# Shaping a nanobody interface on a nuclear transport factor 2 family protein

The target is a nuclear transport factor 2 family protein from Burkholderiales, possibly a single domain of it: MALYLIPMLFSSLLFSSNFALAQTAKAEDVSSIEGIMKAYYEVVSGPANTPRDIARDLSLHHPKAQIFPLMHDKNGKPELLVFSIKEFHEWGKPVYDAGFYENEVKRTVTSFGQTFHVWSTYETRTTPNDPVVGRGINNIQLYFDGQRFWILSETWDSERPNNPMPK

The starting binder is a nanobody (VHH): QVQLVESGGGLVQAGGSLRLSCAASGITFIIKAMGWYRQAPGKERELVAGIVARDGSTYYADSVKGRFTISRDNAKNTVYLQMNSLKPEDTAVYYCAAFSGDARIDAYWGQGTQVTVSS

In silico complex, binder last:
Amino acid sequence: MALYLIPMLFSSLLFSSNFALAQTAKAEDVSSIEGIMKAYYEVVSGPANTPRDIARDLSLHHPKAQIFPLMHDKNGKPELLVFSIKEFHEWGKPVYDAGFYENEVKRTVTSFGQTFHVWSTYETRTTPNDPVVGRGINNIQLYFDGQRFWILSETWDSERPNNPMPK
Amino acid sequence: QVQLVESGGGLVQAGGSLRLSCAASGITFIIKAMGWYRQAPGKERELVAGIVARDGSTYYADSVKGRFTISRDNAKNTVYLQMNSLKPEDTAVYYCAAFSGDARIDAYWGQGTQVTVSS
Repeated sequence: MALYLIPMLFSSLLFSSNFALAQTAKAEDVSSIEGIMKAYYEVVSGPANTPRDIARDLSLHHPKAQIFPLMHDKNGKPELLVFSIKEFHEWGKPVYDAGFYENEVKRTVTSFGQTFHVWSTYETRTTPNDPVVGRGINNIQLYFDGQRFWILSETWDSERPNNPMPK
Repeated sequence: QVQLVESGGGLVQAGGSLRLSCAASGITFIIKAMGWYRQAPGKERELVAGIVARDGSTYYADSVKGRFTISRDNAKNTVYLQMNSLKPEDTAVYYCAAFSGDARIDAYWGQGTQVTVSS
């Protein structure tokens, strides 16, 4: 029994180093919109200088999912960035190293068939007990494959002097 | 109006050094972190180095570890990037960013400064 497992494990170790060991999605994270949205905010939240759970974040997303940060230059001109999940975590590392918590305060869901669009209003803080330092709306596209939800894409815009939160 | 002004870019021979500076002015928010990003033609903008304002913790991309050093002058809202042992693959437009931490990852960008490393 153990001898047969050892050869199989060695054969698995001979597979390409490009074989990513993605975390299997937790059922509670992907079985409902409530679950995936809760996990979505949990995976980016945490104290300063603490690694985020990138494996869990990857498990929420379709393998081809992309993140589209909408940024603005000093003149207010928009610039759209395009990242994989891993690239997004690398790109945002200074923010996570400073401490970052994001929570949902309101959600609107529209859907047709197996596609879902989520408008999720968020607030951000440096620590859980600090005042809110940011607000905005995450625009999240979901897909249900018959077994689980998948995040396909996400973008957002934020409260700014010329972009107040909607009433 | 928030402005980030990069300086110190230019043309340098491989193995040479440059020091980039980024001065922030018109800031109406608390800067939580600053960083240097770069973009080569046809490539995505990538994080090169970051520094946390509160505790001075730093981050470096693997491609620049041991060659680049980020530092910050808290009194002047200025961040520096010392670039040593430069390679042709370091050729890019270098952007300074300042993060407030609102809007998930809200960054203000400079206009960029060109760094060109010749062989």

The site combines a helical stretch of the target, F88 to A98, with strand residues including E102, Y122, T124 and W156. The binder's CDR2 and framework lie against the helix, CDR2 also reaches target loop residue N49, and CDR3 spans helix and strands. Numbering is sequential along each chain and follows no antibody scheme.

All structures and binding effects described here are computed, not measured. Each variant is built on and compared with the best design so far, called the reference.

## Contacts around the target helix

The variant V52P/I105H/A107W underperforms the starting design in silico. In the reference, binder V52 rests on target D97 and A98, I105 covers target F88, W91, G92 and V95, and A107 grazes target M71 and H72. A polar histidine may suit the hydrophobic patch poorly, but no reliable pose emerges and the mutations cannot be separated.

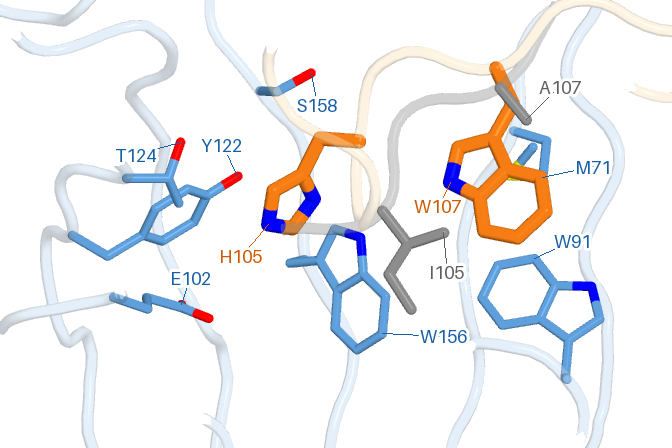
I105H and A107W near target M71, W91 and W156, with old side chains gray, new ones orange and target residues blue. These views use one predicted model apiece and draw its polar contacts as dashes; some don't hold up in repeat predictions, and the text doesn't count them.

A33M/Y59H/D102P is expected to hurt badly. Binder A33 normally sits against target P94, Y59 engages target E90 and K93, and D102 skims target T124, V133 and G134. The variant cannot be placed reliably, leaving crowding, lost contacts and a proline-constrained CDR3 all possible.

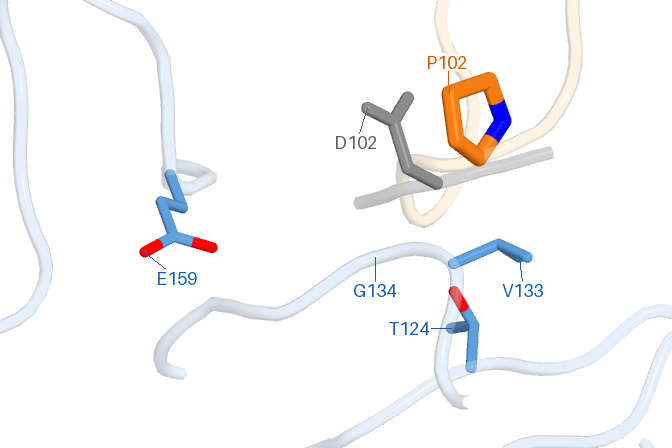
D102P beside target T124, V133 and G134.

F99W, in CDR3, underperforms in silico. The phenylalanine lies against target P94 and V95. A larger ring may not fit the loop as currently arranged, though there is no dependable structure to confirm this.

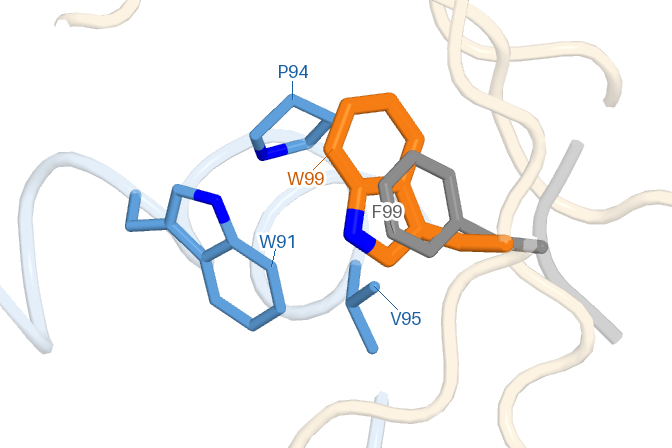
F99W with target W91, P94 and V95.

Combining A33G/A103P/I105F is expected to hurt considerably. It removes the binder methyl group on target P94, constrains a CDR3 position that brushes target Y122, T124 and W156, and enlarges the side chain on the helical patch. With the pose uncertain, no single mutation can be blamed.

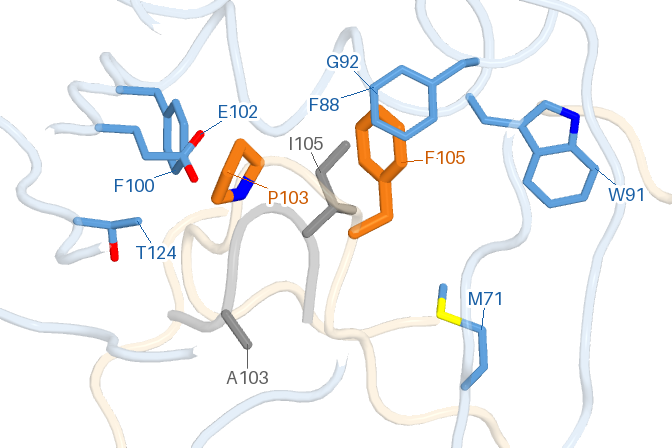
I105F and A103P among target F88, W91, F100 and T124.

In CDR2, Y59L is expected to hurt. The tyrosine hydrogen-bonds to target E90 and leans on K93. Although the new geometry is unresolved, leucine has neither hydroxyl nor ring, which suggests that hydrophobicity alone is insufficient on this charged surface.

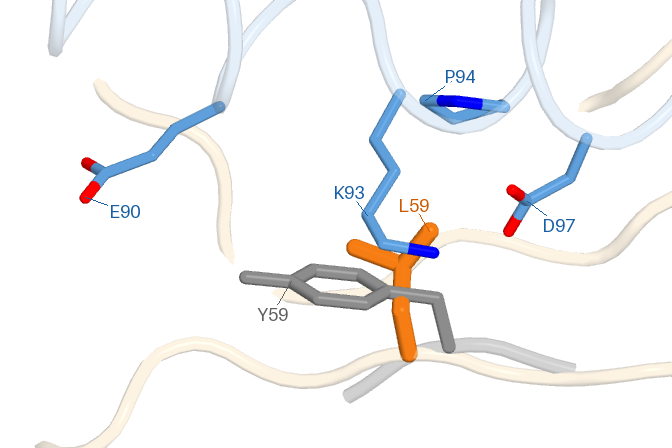
Y59L beside target E90, K93 and P94.

The CDR3 mutation A103I outperforms the reference in silico and is carried forward. Whereas alanine only brushes the strands, isoleucine settles against target F88, W91, G92, V95, Y96 and F100. The loop evidently rearranges: binder I103 takes over the patch held by I105, which now meets target G134.

Binder D102 also gains packing and a hydrogen bond with target T124, and D106 bonds to the target H72 backbone, while R104 loses its salt bridge to target E154. The benefit probably comes from burying a branched hydrophobic group while repositioning its neighbours.

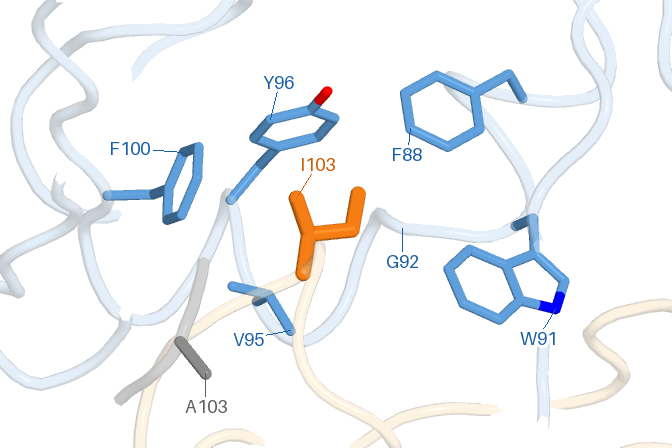
A103I with target F88, W91, V95, Y96 and F100, the old binder superposed on the new pose.

## The strands, the N49 loop and their surroundings

R104F underperforms the new reference by a wide margin in silico. Binder R104 forms a salt bridge with target E102, hydrogen-bonds to Y40 and N138, and lies along Y122 and W156. Phenylalanine yields no trustworthy pose, plausibly because it cannot supply the polar half of this arrangement.

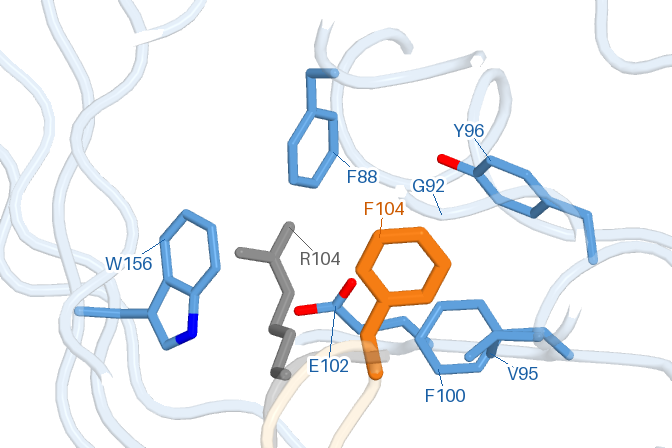
R104F with target F100, E102 and W156.

Shortening a CDR2 side chain with D55A is expected to hurt severely. Alanine cannot make the aspartate's hydrogen bond to target N49, and the complex is no longer modelled with confidence. This small contact may matter more than its size suggests.

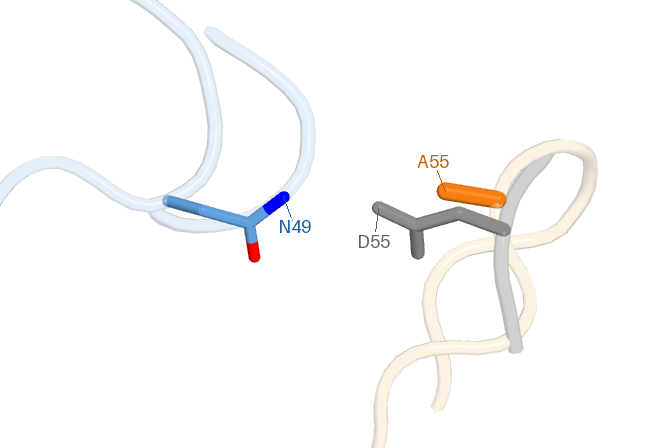
D55A next to target N49.

The charge reversal D106R strongly underperforms in silico. In CDR3, D106 rests against target M71 and H72 and hydrogen-bonds to both the backbone and side chain of that histidine. No pose is established for arginine, a long donor that seems a poor substitute for a short acceptor.

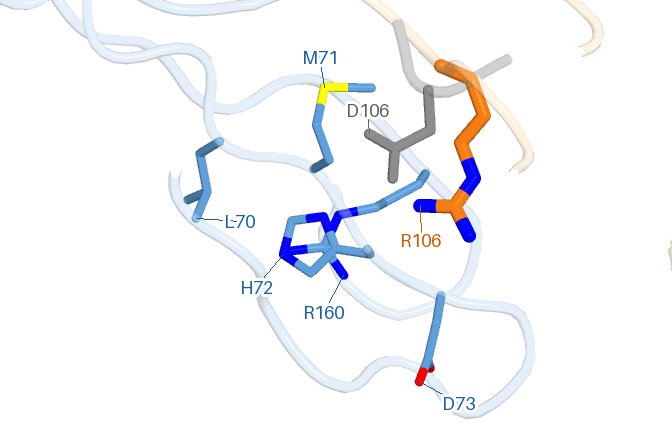
D106R near target M71, H72 and R160.

V52L is expected to hurt greatly. Binder V52 fits against target D97 and A98 at the end of the helix. Leucine is also hydrophobic, so its extra reach or different branching is the likely problem, although its placement remains uncertain.

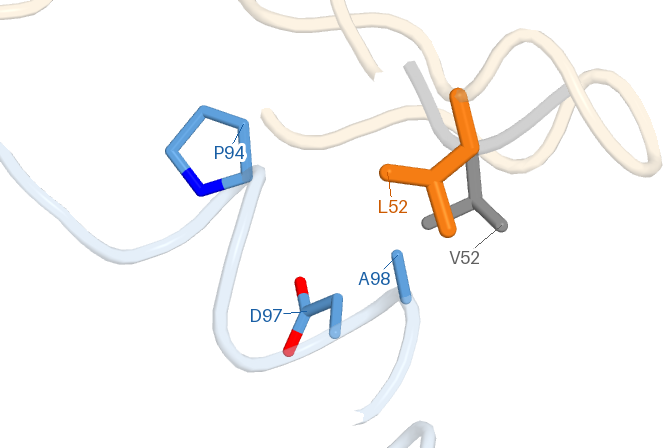
V52L beside target P94, D97 and A98.

With R104N, the binder underperforms in silico. Asparagine still contacts target W156 and hydrogen-bonds to it and to the L70 backbone, but the salt bridge to target E102 disappears. Binder I105 gains contact with target S158, while D102 releases target T124 and I103 leaves target F100. The new bonds apparently do not repay these losses.

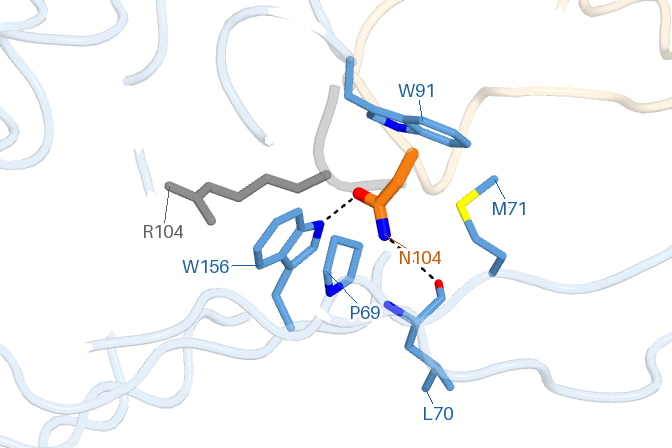
R104N with target L70, M71 and W156, the old binder superposed on the new pose.

D55T underperforms heavily in silico. Threonine stays just within reach of target N49 but loses the hydrogen bond. Together with the alanine result, this suggests a need for aspartate's geometry or charge.

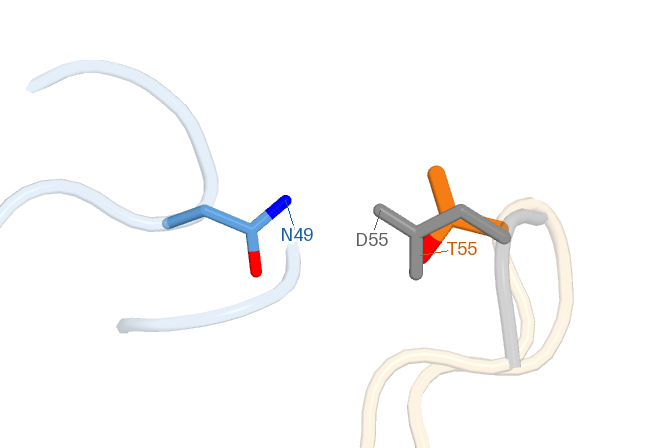
D55T next to target N49.

## CDR3 between helix and strands

S100R/I103Y/D106K is expected to hurt substantially. Binder S100 has no persistent target contact, but I103 fills the hydrophobic patch and D106 bonds to target H72. Disturbing either anchor could explain the result, as could the added positive charge, and no reliable pose distinguishes these causes.

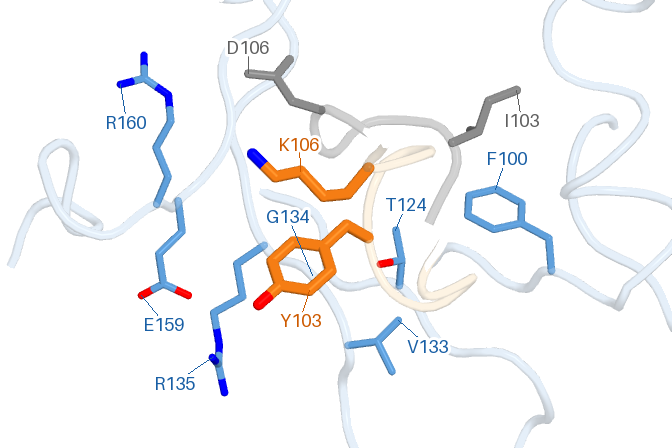
I103Y and D106K superposed on the reference pose, with target F100, T124, V133 and E159.

In silico, F99K underperforms by a large margin. It replaces the ring on target P94 and V95 with a flexible, charged chain. The binding mode is unresolved, but these nonpolar residues would offer little compensation for burying a charge.

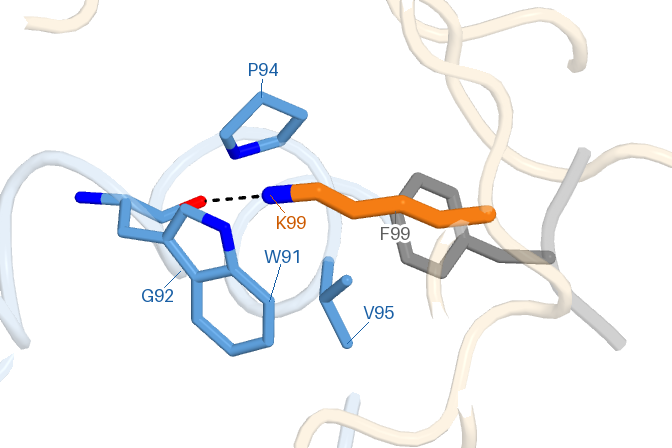
F99K with target W91, P94 and V95.

K32R/R104K/I105R is expected to help, and it becomes the reference. In CDR1, R32 lies against target T126, where lysine made a hydrogen bond. Binder K104 keeps the salt bridge to target E102, the bond to N138 and the packing along Y122 and W156, though not the bond to Y40. Binder R105 exchanges contact with target G134 for a hydrogen bond to the V133 backbone.

Elsewhere, binder Y59 gains packing with target E90, and I103 loses it with target W91. Lysine appears to preserve the essential chemistry at position 104, but no individual mutation can be credited with the gain.

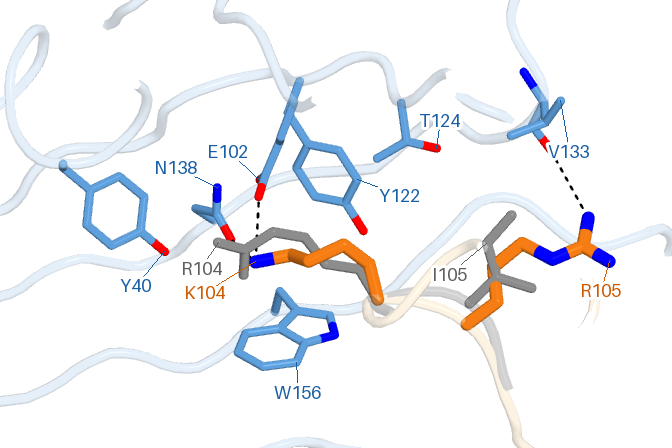
R104K and I105R among target E102, Y122, V133, N138 and W156.

On this background, F99W outperforms the reference in silico and is retained. The ring keeps contact with target V95 and shifts from P94 to W91. Binder R105 moves its hydrogen bond from the backbone of target V133 to that of E159, and D106 loses its packing and backbone bond with target H72.

The same mutation underperforms in the starting design. One interpretation is that the rearranged CDR3, with neither position 103 nor 105 against target W91, now leaves room for the indole.

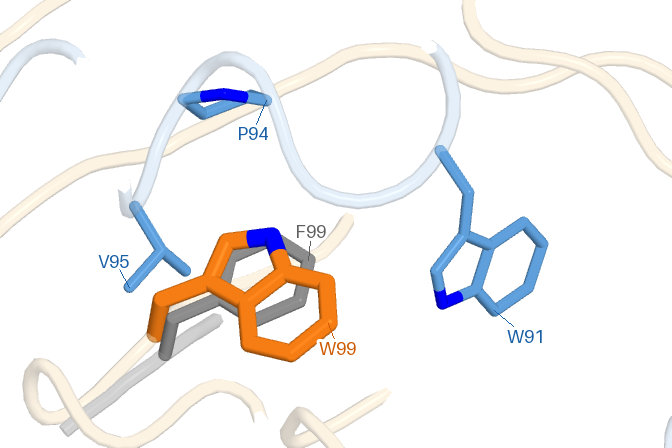
F99W with target W91, P94 and V95.

G101Q is expected to hurt markedly. The glycine only skims target V95, G99, F100 and T126, whereas glutamine presses against T126 and V133. Binder R32 gains contacts with target A98, and W99 trades target W91 for P94. Meanwhile binder I103 loses target F88, and D106 loses target M71. The added side chain seems to lever the loop away from more valuable contacts.

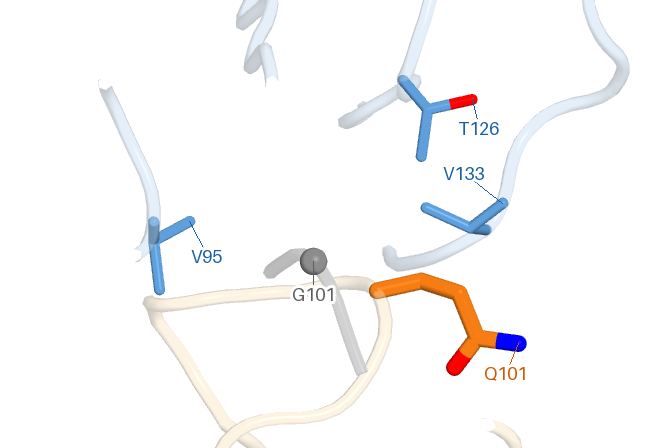
G101Q near target V95, T126 and V133.

## The assembled interface

The best design carries K32R/F99W/A103I/R104K/I105R and far outperforms the start in silico, with a confidently modelled interface: QVQLVESGGGLVQAGGSLRLSCAASGITFIIRAMGWYRQAPGKERELVAGIVARDGSTYYADSVKGRFTISRDNAKNTVYLQMNSLKPEDTAVYYCAAWSGDIKRDAYWGQGTQVTVSS

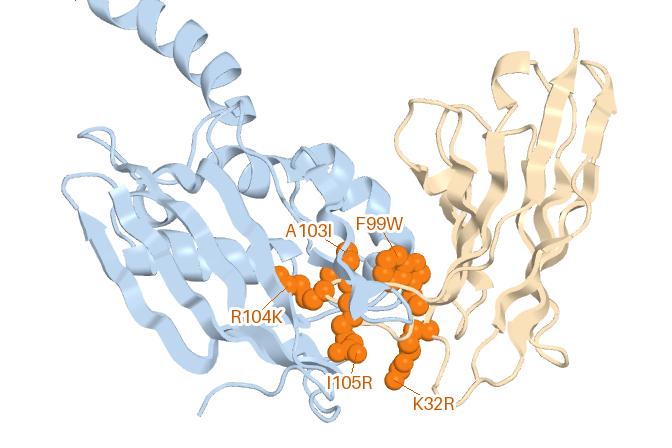
The whole final complex, with the target pale blue, the binder pale orange and side chains that differ from the start as orange spheres.

The predictions favor a binder whose CDR3 joins hydrophobic packing on the helix to a charged anchor on the strands. Isoleucine suits binder position 103, against target F88, V95, Y96 and F100. Position 99 prefers an aromatic ring, with tryptophan helping only in the remodelled loop. Position 104 calls for a long cationic side chain, lysine or arginine, that pairs with target E102 while lying along Y122 and W156.

Around this core, the predictions favor keeping binder D55 for target N49, Y59 for target E90 and K93, a compact V52 at the helix end, and D106 beside target M71. Binder framework residues Y37, R45 and W109 also contact target W91, though their contribution is untested. The changes to avoid are a neutral residue at binder position 104, a positive charge at 99 or 106, and added bulk at 52 or 101.